Target, a UPF0033 domain-containing protein from Methanoculleus: MYADLTADCIGACEAPMLIVKEMFGRLKKGQVLQVETDKPGVVQDVTSWAESQGFSIEEQLKNAGVTTLYIRKTAEWSEEQEKTVQTAEQRR

Starting design, an 83-residue minibinder: NGYREFFPGLSDEEYRRKYREYFETYEKMTELKKLARKMLANGISPEEIMKIIKKVIKERGYDIEYHYKHMKEYLKALLRARQ

Co-folded model of the target and the binder:
Amino acid sequence: MYADLTADCIGACEAPMLIVKEMFGRLKKGQVLQVETDKPGVVQDVTSWAESQGFSIEEQLKNAGVTTLYIRKTAEWSEEQEKTVQTAEQRR
Amino acid sequence: NGYREFFPGLSDEEYRRKYREYFETYEKMTELKKLARKMLANGISPEEIMKIIKKVIKERGYDIEYHYKHMKEYLKALLRARQ
């Protein structure tokens, strides 16, 4: 599948959610991020986050311990959405 | 940047420094990963790839212990996945 941006998180990628969120900030609505990882915990974290934001997991492929995710920015993800999450956390 | 939860317990200045350092390291690793993938695609052996990677790390002044170690682990994972 075609992707507009890629995040290669195979091996050393200590804060993969930071990378994924940074790349999504660069994406336009309707564009696709490819994420590659050899860690099931990363797959779980990325997919859970994407679903919580209303983004679509267009494809998920696995080959010999490496998972490749294609995630479409199907909803507006902007500074406004990010502020709402941060505000809720601060109120806790 | 607004992702402070990745670096809890830091002052604003320390957070900006950590975020910048993390991304600089990530970009250096990404460069090396792309180079390794290109060399694999051209049929260069894993042993020779690691020799070239080590030389590139030294030439660019990157932290050799960090980047060489992690590139070795990356190449092993990549070979398993691509074969």
């Amino acid at each position: 599948m075609y992707a507009d941006l890629t995040a290669d998180c195979i091996g050393a990628c200590e804060a993969p959610m930071l990378i994924v969120k940074e790349m999504f900030g660069r994406l336009k609505k309707g564009q696709v991020l490819q994420v590659e990882t050899d860690k099931p915990g990363v797959v779980q974290d990325v997919t859970s986050w994407a679903e919580s934001q209303g983004f679509s997991i267009e494809e998920q492929l696995k080959n010999a311990g490496v998972t490749t995710l294609y995630i479409r920015k199907t909803a507006e993800w902007s500074e406004e959405q990010e502020k709402t999450v941060q505000t809720a956390e601060q109120r806790r | 940047n607004g992702y402070r939860e990745f670096f809890p317990g830091l002052s604003d200045e320390e957070y900006r420094r950590k975020y910048r350092e993390y991304f600089e390291t990530y970009e250096k690793m990404t460069e090396l990963k792309k180079l390794a993938r290109k060399m694999l695609a051209n049929g260069i052996s894993p042993e020779e790839i690691m020799k070239i990677i080590k030389k590139v790390i030294k030439e660019r002044g990157y932290d050799i212990e960090y980047h060489y170690k992690h590139m070795k682990e990356y190449l092993k994972a990549l070979l398993r996945a691509r074969q």

The site combines a helical face of the target, bearing Leu18, Ile19 and Glu22, with strand and loop residues around Asp8 and Ile10. The binder lays aromatic side chains against the helix, while its Lys33, Arg37 and Tyr74 converge on the target's Asp8. All structures and binding outcomes here are computed rather than measured. Each mutant is compared with the parent, the best design so far; changed residues belong to the binder, and their contact partners to the target.

Versus the parent, the Tyr26→Met, Lys33→Tyr, His70→Phe mutant is predicted to bind far more weakly. In the parent, Tyr26 rests on Ile19, Lys33 hydrogen-bonds to the backbone of Asp8 and Ile10, and His70 lies against Ala12. The mutant cannot be placed reliably, so no single change can be blamed.

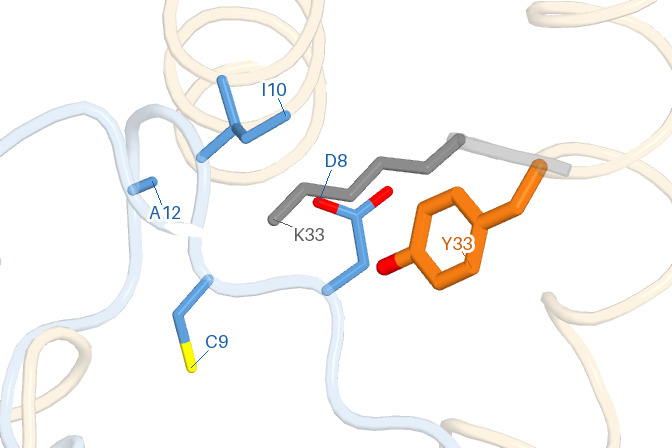
Lys33→Tyr overlaid on the parent's pose near target Asp8, Ile10 and Ala12, with the old side chain gray, the new orange and target residues blue. Throughout, dashed lines are the polar contacts of just the one model drawn; the text follows the consensus of the predictions, so the two can differ.

Combining Tyr3→His, Tyr26→Phe and Lys33→Asn seems to diminish predicted affinity sharply. Tyr3 normally contacts Leu18 and Lys21, but again no dependable binding mode emerges. Both mutants replace Tyr26 and Lys33; one possibility is that the target's backbone carbonyls need lysine's long, positively charged donor.

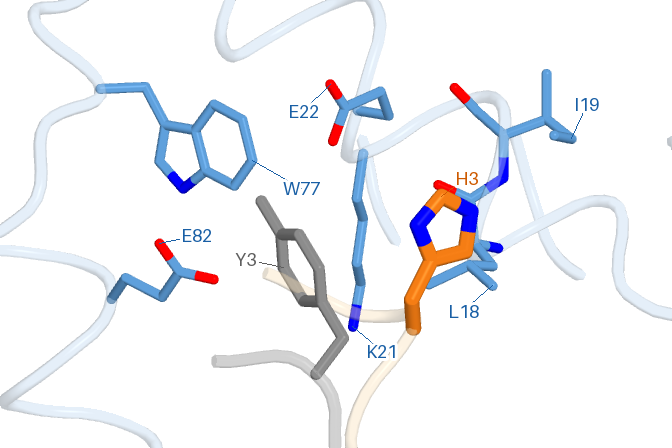
Tyr3→His overlaid on the parent's pose near target Leu18 and Lys21.

The computed affinity of the Lys33→Asp, Tyr74→Phe, Ala81→Ile mutant comes out far behind. Its position on the target is uncertain. Plausibly, Asp33 repels Asp8, while Phe74 lacks the hydroxyl that bonded to it. The effect at position 81, beside Asn63 and Val66, cannot be separated out.

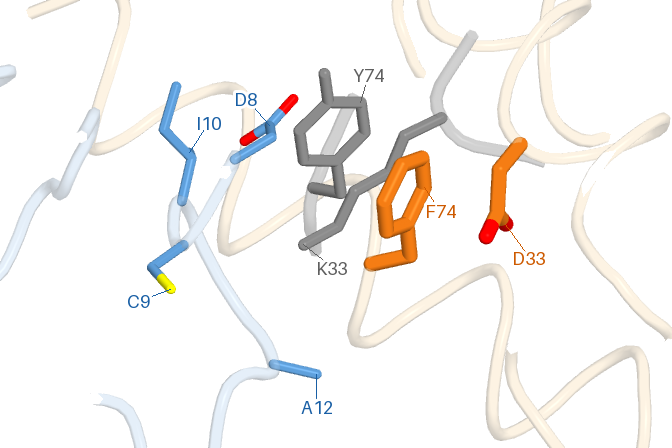
Lys33→Asp and Tyr74→Phe overlaid on the parent's pose near target Asp8 and Ile10.

Against the target, His70→Arg makes for a better binder in the prediction. Arginine, in the binder's third helix, keeps histidine's contact with Ala12 and adds a salt bridge to Glu14, probably thanks to its longer reach and dependable charge. This mutant becomes the parent.

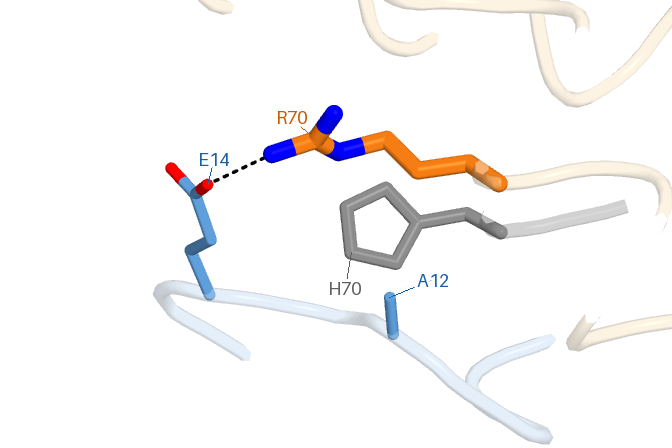
His70→Arg beside target Ala12 and Glu14.

Ala77→Ile is predicted to be favorable for binding. Alanine only grazes Ile10, Gly11 and Asp38, whereas isoleucine settles against Ile10 and Asp38, apparently filling spare room with nonpolar bulk. The binder's Lys33 also gains a salt bridge to Asp8. The change is retained.

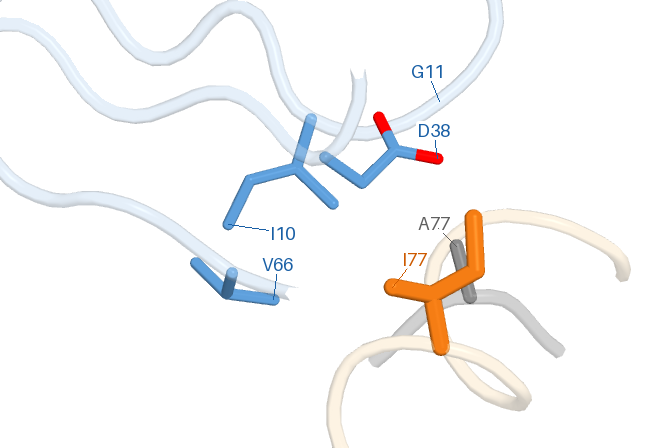
Ala77→Ile among target Ile10, Gly11, Asp38 and Val66.

Relative to this parent, the Gly2→Asn, Arg37→His, Tyr66→Leu mutant is expected to be much the weaker binder. The binder shifts, and His37 scarcely reaches Asp8, where arginine formed salt bridges with Asp8 and Glu36. That loss is the likeliest cause, since position 2 makes no lasting contact and Tyr66 only brushed Glu14.

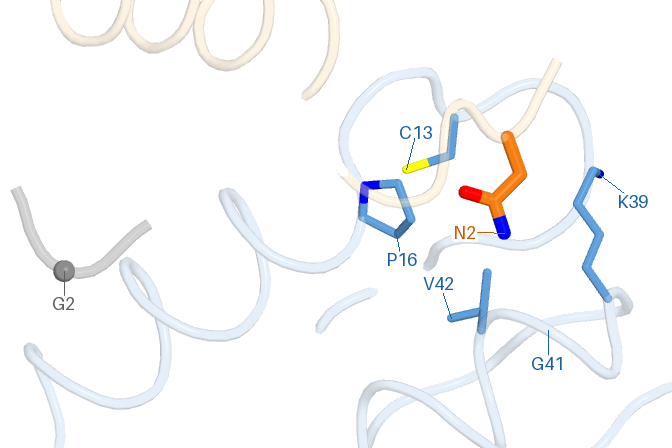
Gly2→Asn, with the parent overlaid on the new pose, near target Pro16, Lys39 and Val42.

Together, Tyr3→Trp, Arg70→Ser and Tyr74→His seem to lower modelled affinity. Trp3 extends its contacts from Leu18 to Lys21 and Lys83, but Ser70 gives up the Glu14 salt bridge and most contact with Ala12. His74 still hydrogen-bonds to Asp8 without lying against it. These losses presumably outweigh the gain.

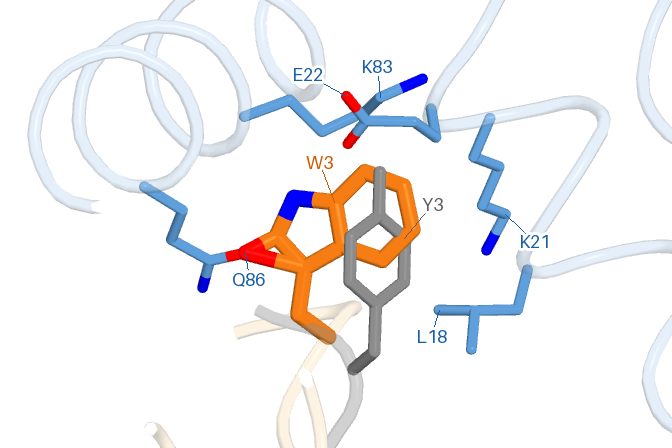
Tyr3→Trp near target Leu18, Lys21 and Lys83.

With Tyr74→Lys, predicted affinity falls far behind the parent's. Lysine forms a salt bridge with Asp8 and bonds to the Ile10 backbone, but the ring's packing on both is gone. The binder's Lys33 loses its backbone hydrogen bonds, and its Arg37 lets go of Asp8. The added charge seems to compete with an established network.

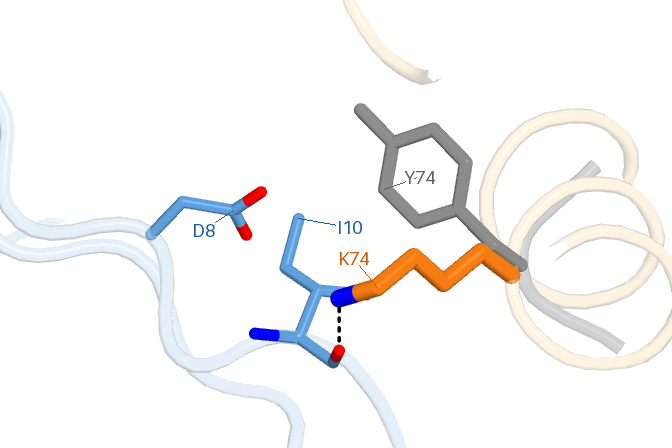
Tyr74→Lys beside target Asp8 and Ile10.

Phe6→His makes for an essentially unchanged binder in the model. In this parent and its mutant, the loop position has no persistent target contact, which may explain the indifference. Phe6 stays.

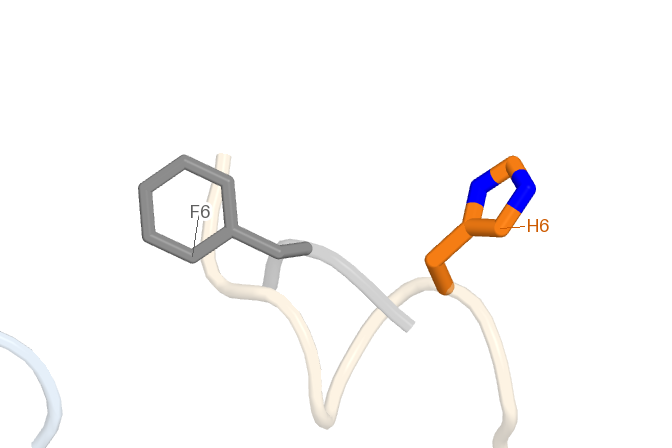
Phe6→His, with the parent overlaid on the new pose and no target residue close enough to draw.

The combination of Gly2→Trp, Tyr26→Phe and Ile77→Asn is computed to be unfavorable for binding. Trp2 finds Leu18 and Lys21, and Phe26 adds Cys9 to its Ile19 contact. However, Asn77 touches only Ile10, and the binder's Ala81 loses its backbone hydrogen bond to Asn63. A polar residue against Ile10 may be the cost, though it is not tested alone.

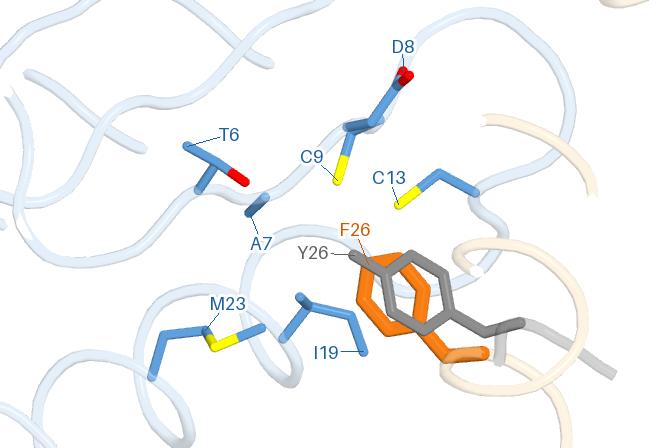
Tyr26→Phe near target Cys9, Cys13 and Ile19.

Versus the parent, the Lys33→Arg mutant is predicted to be the weaker binder. Arginine preserves the backbone hydrogen bonds to Asp8 and Ile10 and the Asp8 salt bridge, but no longer packs against Asp8. Charge alone appears insufficient; lysine's slimmer tip may fit better.

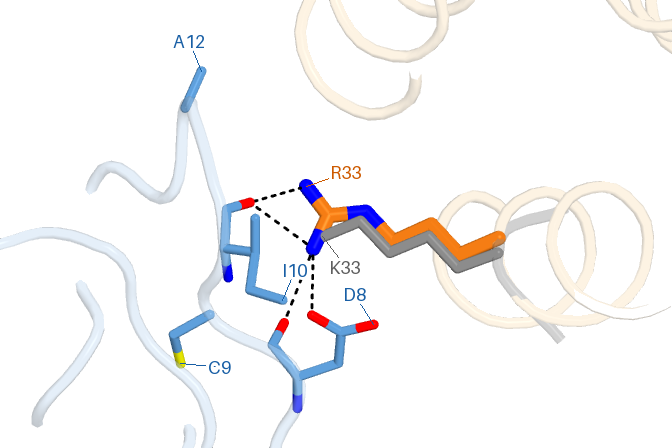
Lys33→Arg beside target Asp8, Cys9, Ile10 and Ala12.

Introducing Lys33→Gly, Glu73→Asp and Ile77→Tyr seems to cut predicted affinity severely, and leaves no trustworthy model of the complex. Glycine cannot supply lysine's bonds to Asp8 and Ile10, and tyrosine may crowd the space isoleucine filled. Glu73 was only in glancing contact with Gly11 and Ala12.

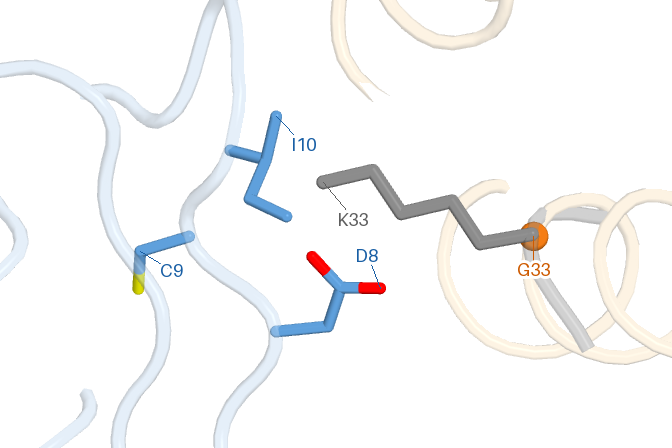
Lys33→Gly overlaid on the parent's pose near target Asp8, Cys9 and Ile10.

The modelled affinity of the Tyr22→Val, Lys51→Arg, Ala81→Met mutant comes out ahead. Val22 keeps contact with Glu14 but abandons tyrosine's backbone hydrogen bonds and its packing on Ala15 and Leu18. Met81 has alanine's partners, Asn63 and Val66, and position 51 stays clear of the target. The binder shifts, bringing its Tyr26 onto Cys13 and its Ile77 off Asp38. These contacts do not readily explain the gain. All three changes are carried forward.

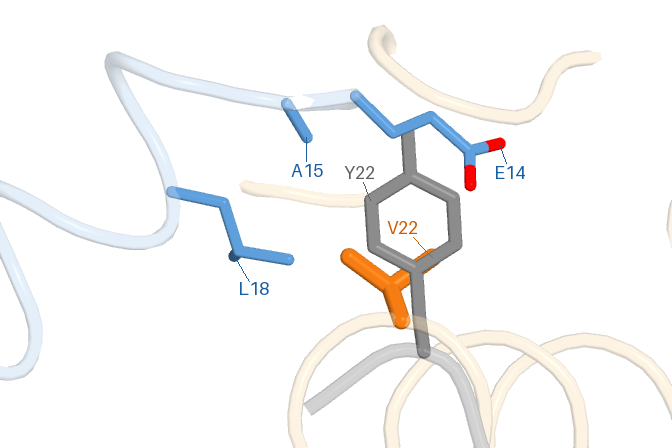
Tyr22→Val near target Glu14, Ala15 and Leu18.

Gly2→His, Tyr19→Arg and Phe23→Trp together make for a better predicted binder. Arg19 still lies on Leu18, and replaces a hydrogen bond to Glu22 with salt bridges to Glu22 and Glu79. The larger ring of Trp23 adds Met23 to contacts with Ile19, Glu22 and Arg26. Either may contribute, while His2 has no regular partner. The binder's Glu73 now lies near the like-charged Asp38, but the mutant becomes the parent.

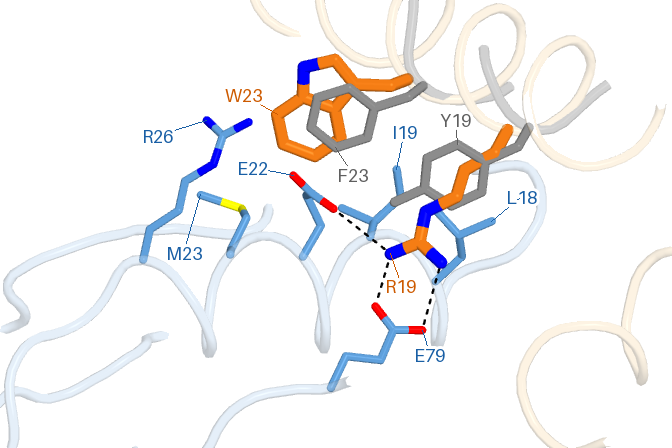
Phe23→Trp and Tyr19→Arg among target Leu18, Ile19, Glu22, Met23, Arg26 and Glu79.

Tyr3→Gly is predicted to be roughly neutral for binding. Contact with Lys83 disappears, as does the closeness of the binder's Glu73 to Asp38. The two effects may cancel, or both may be minor. Tyr3 is kept.

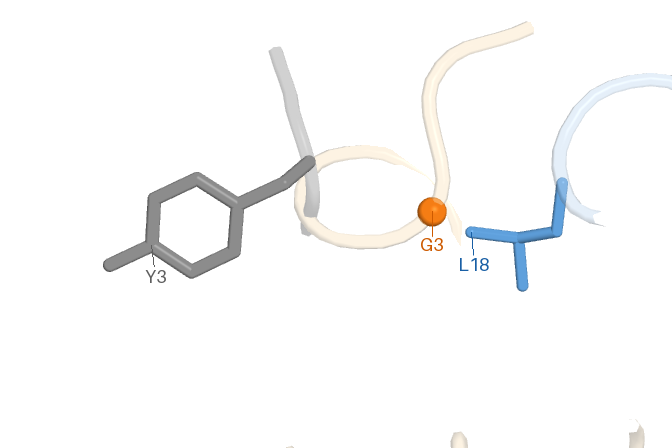
Tyr3→Gly, with the parent overlaid on the new pose, near target Leu18.

Against the same parent, the His2→Arg mutant is expected to bind about equally well. Histidine had no regular partner; arginine approaches the like-charged Lys21, while the binder's Glu73 is no longer close to Asp38. One repulsion perhaps replaces another, and His2 remains.

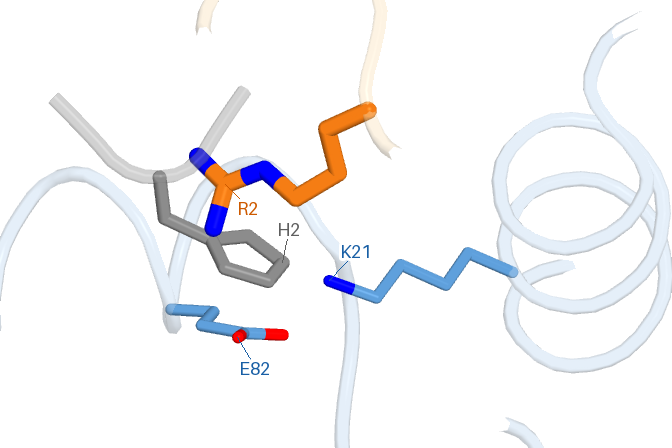
His2→Arg, with the parent overlaid on the new pose, near target Lys21 and Glu82.

The best design therefore carries Gly2→His, Tyr19→Arg, Tyr22→Val, Phe23→Trp, Lys51→Arg, His70→Arg, Ala77→Ile and Ala81→Met. It has a confidently modelled interface and is predicted to bind far better than the starting design.

Its sequence is: NHYREFFPGLSDEEYRRKRREVWETYEKMTELKKLARKMLANGISPEEIMRIIKKVIKERGYDIEYHYKRMKEYLKILLRMRQ

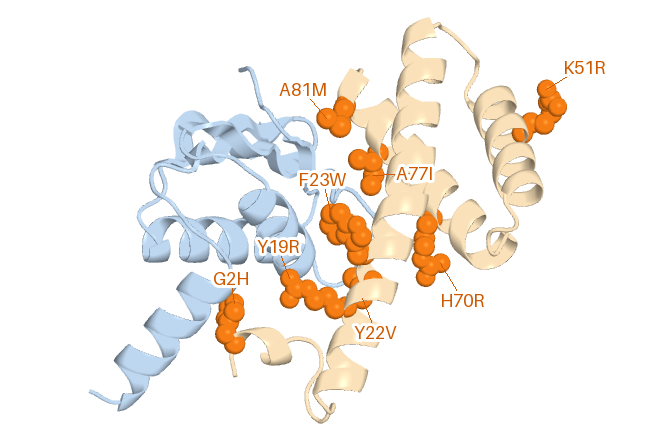
The final complex, with the target pale blue, the binder pale orange and side chains that differ from the start as orange spheres.

The predictions favor a binder that surrounds the target's Asp8 and Ile10 with lysine at position 33, tyrosine at 74 and, on less direct evidence, arginine at 37. Isoleucine at 77 supplies nonpolar bulk against Ile10. Arginine is preferred at 70, although in the final model it only rests on Ala12, and the binder's Lys18 pairs with Glu14. Along the target's helix, the favored design combines arginine at 19, facing Glu22 and Glu79, with tryptophan at 23 and tyrosine at 26 over Ile19 and Met23. Loop positions 2, 3 and 6 tolerate the single changes tried. The changes to avoid are replacing Lys33, even with arginine, trading the Tyr74 ring for another positive charge, and probably shortening Arg37.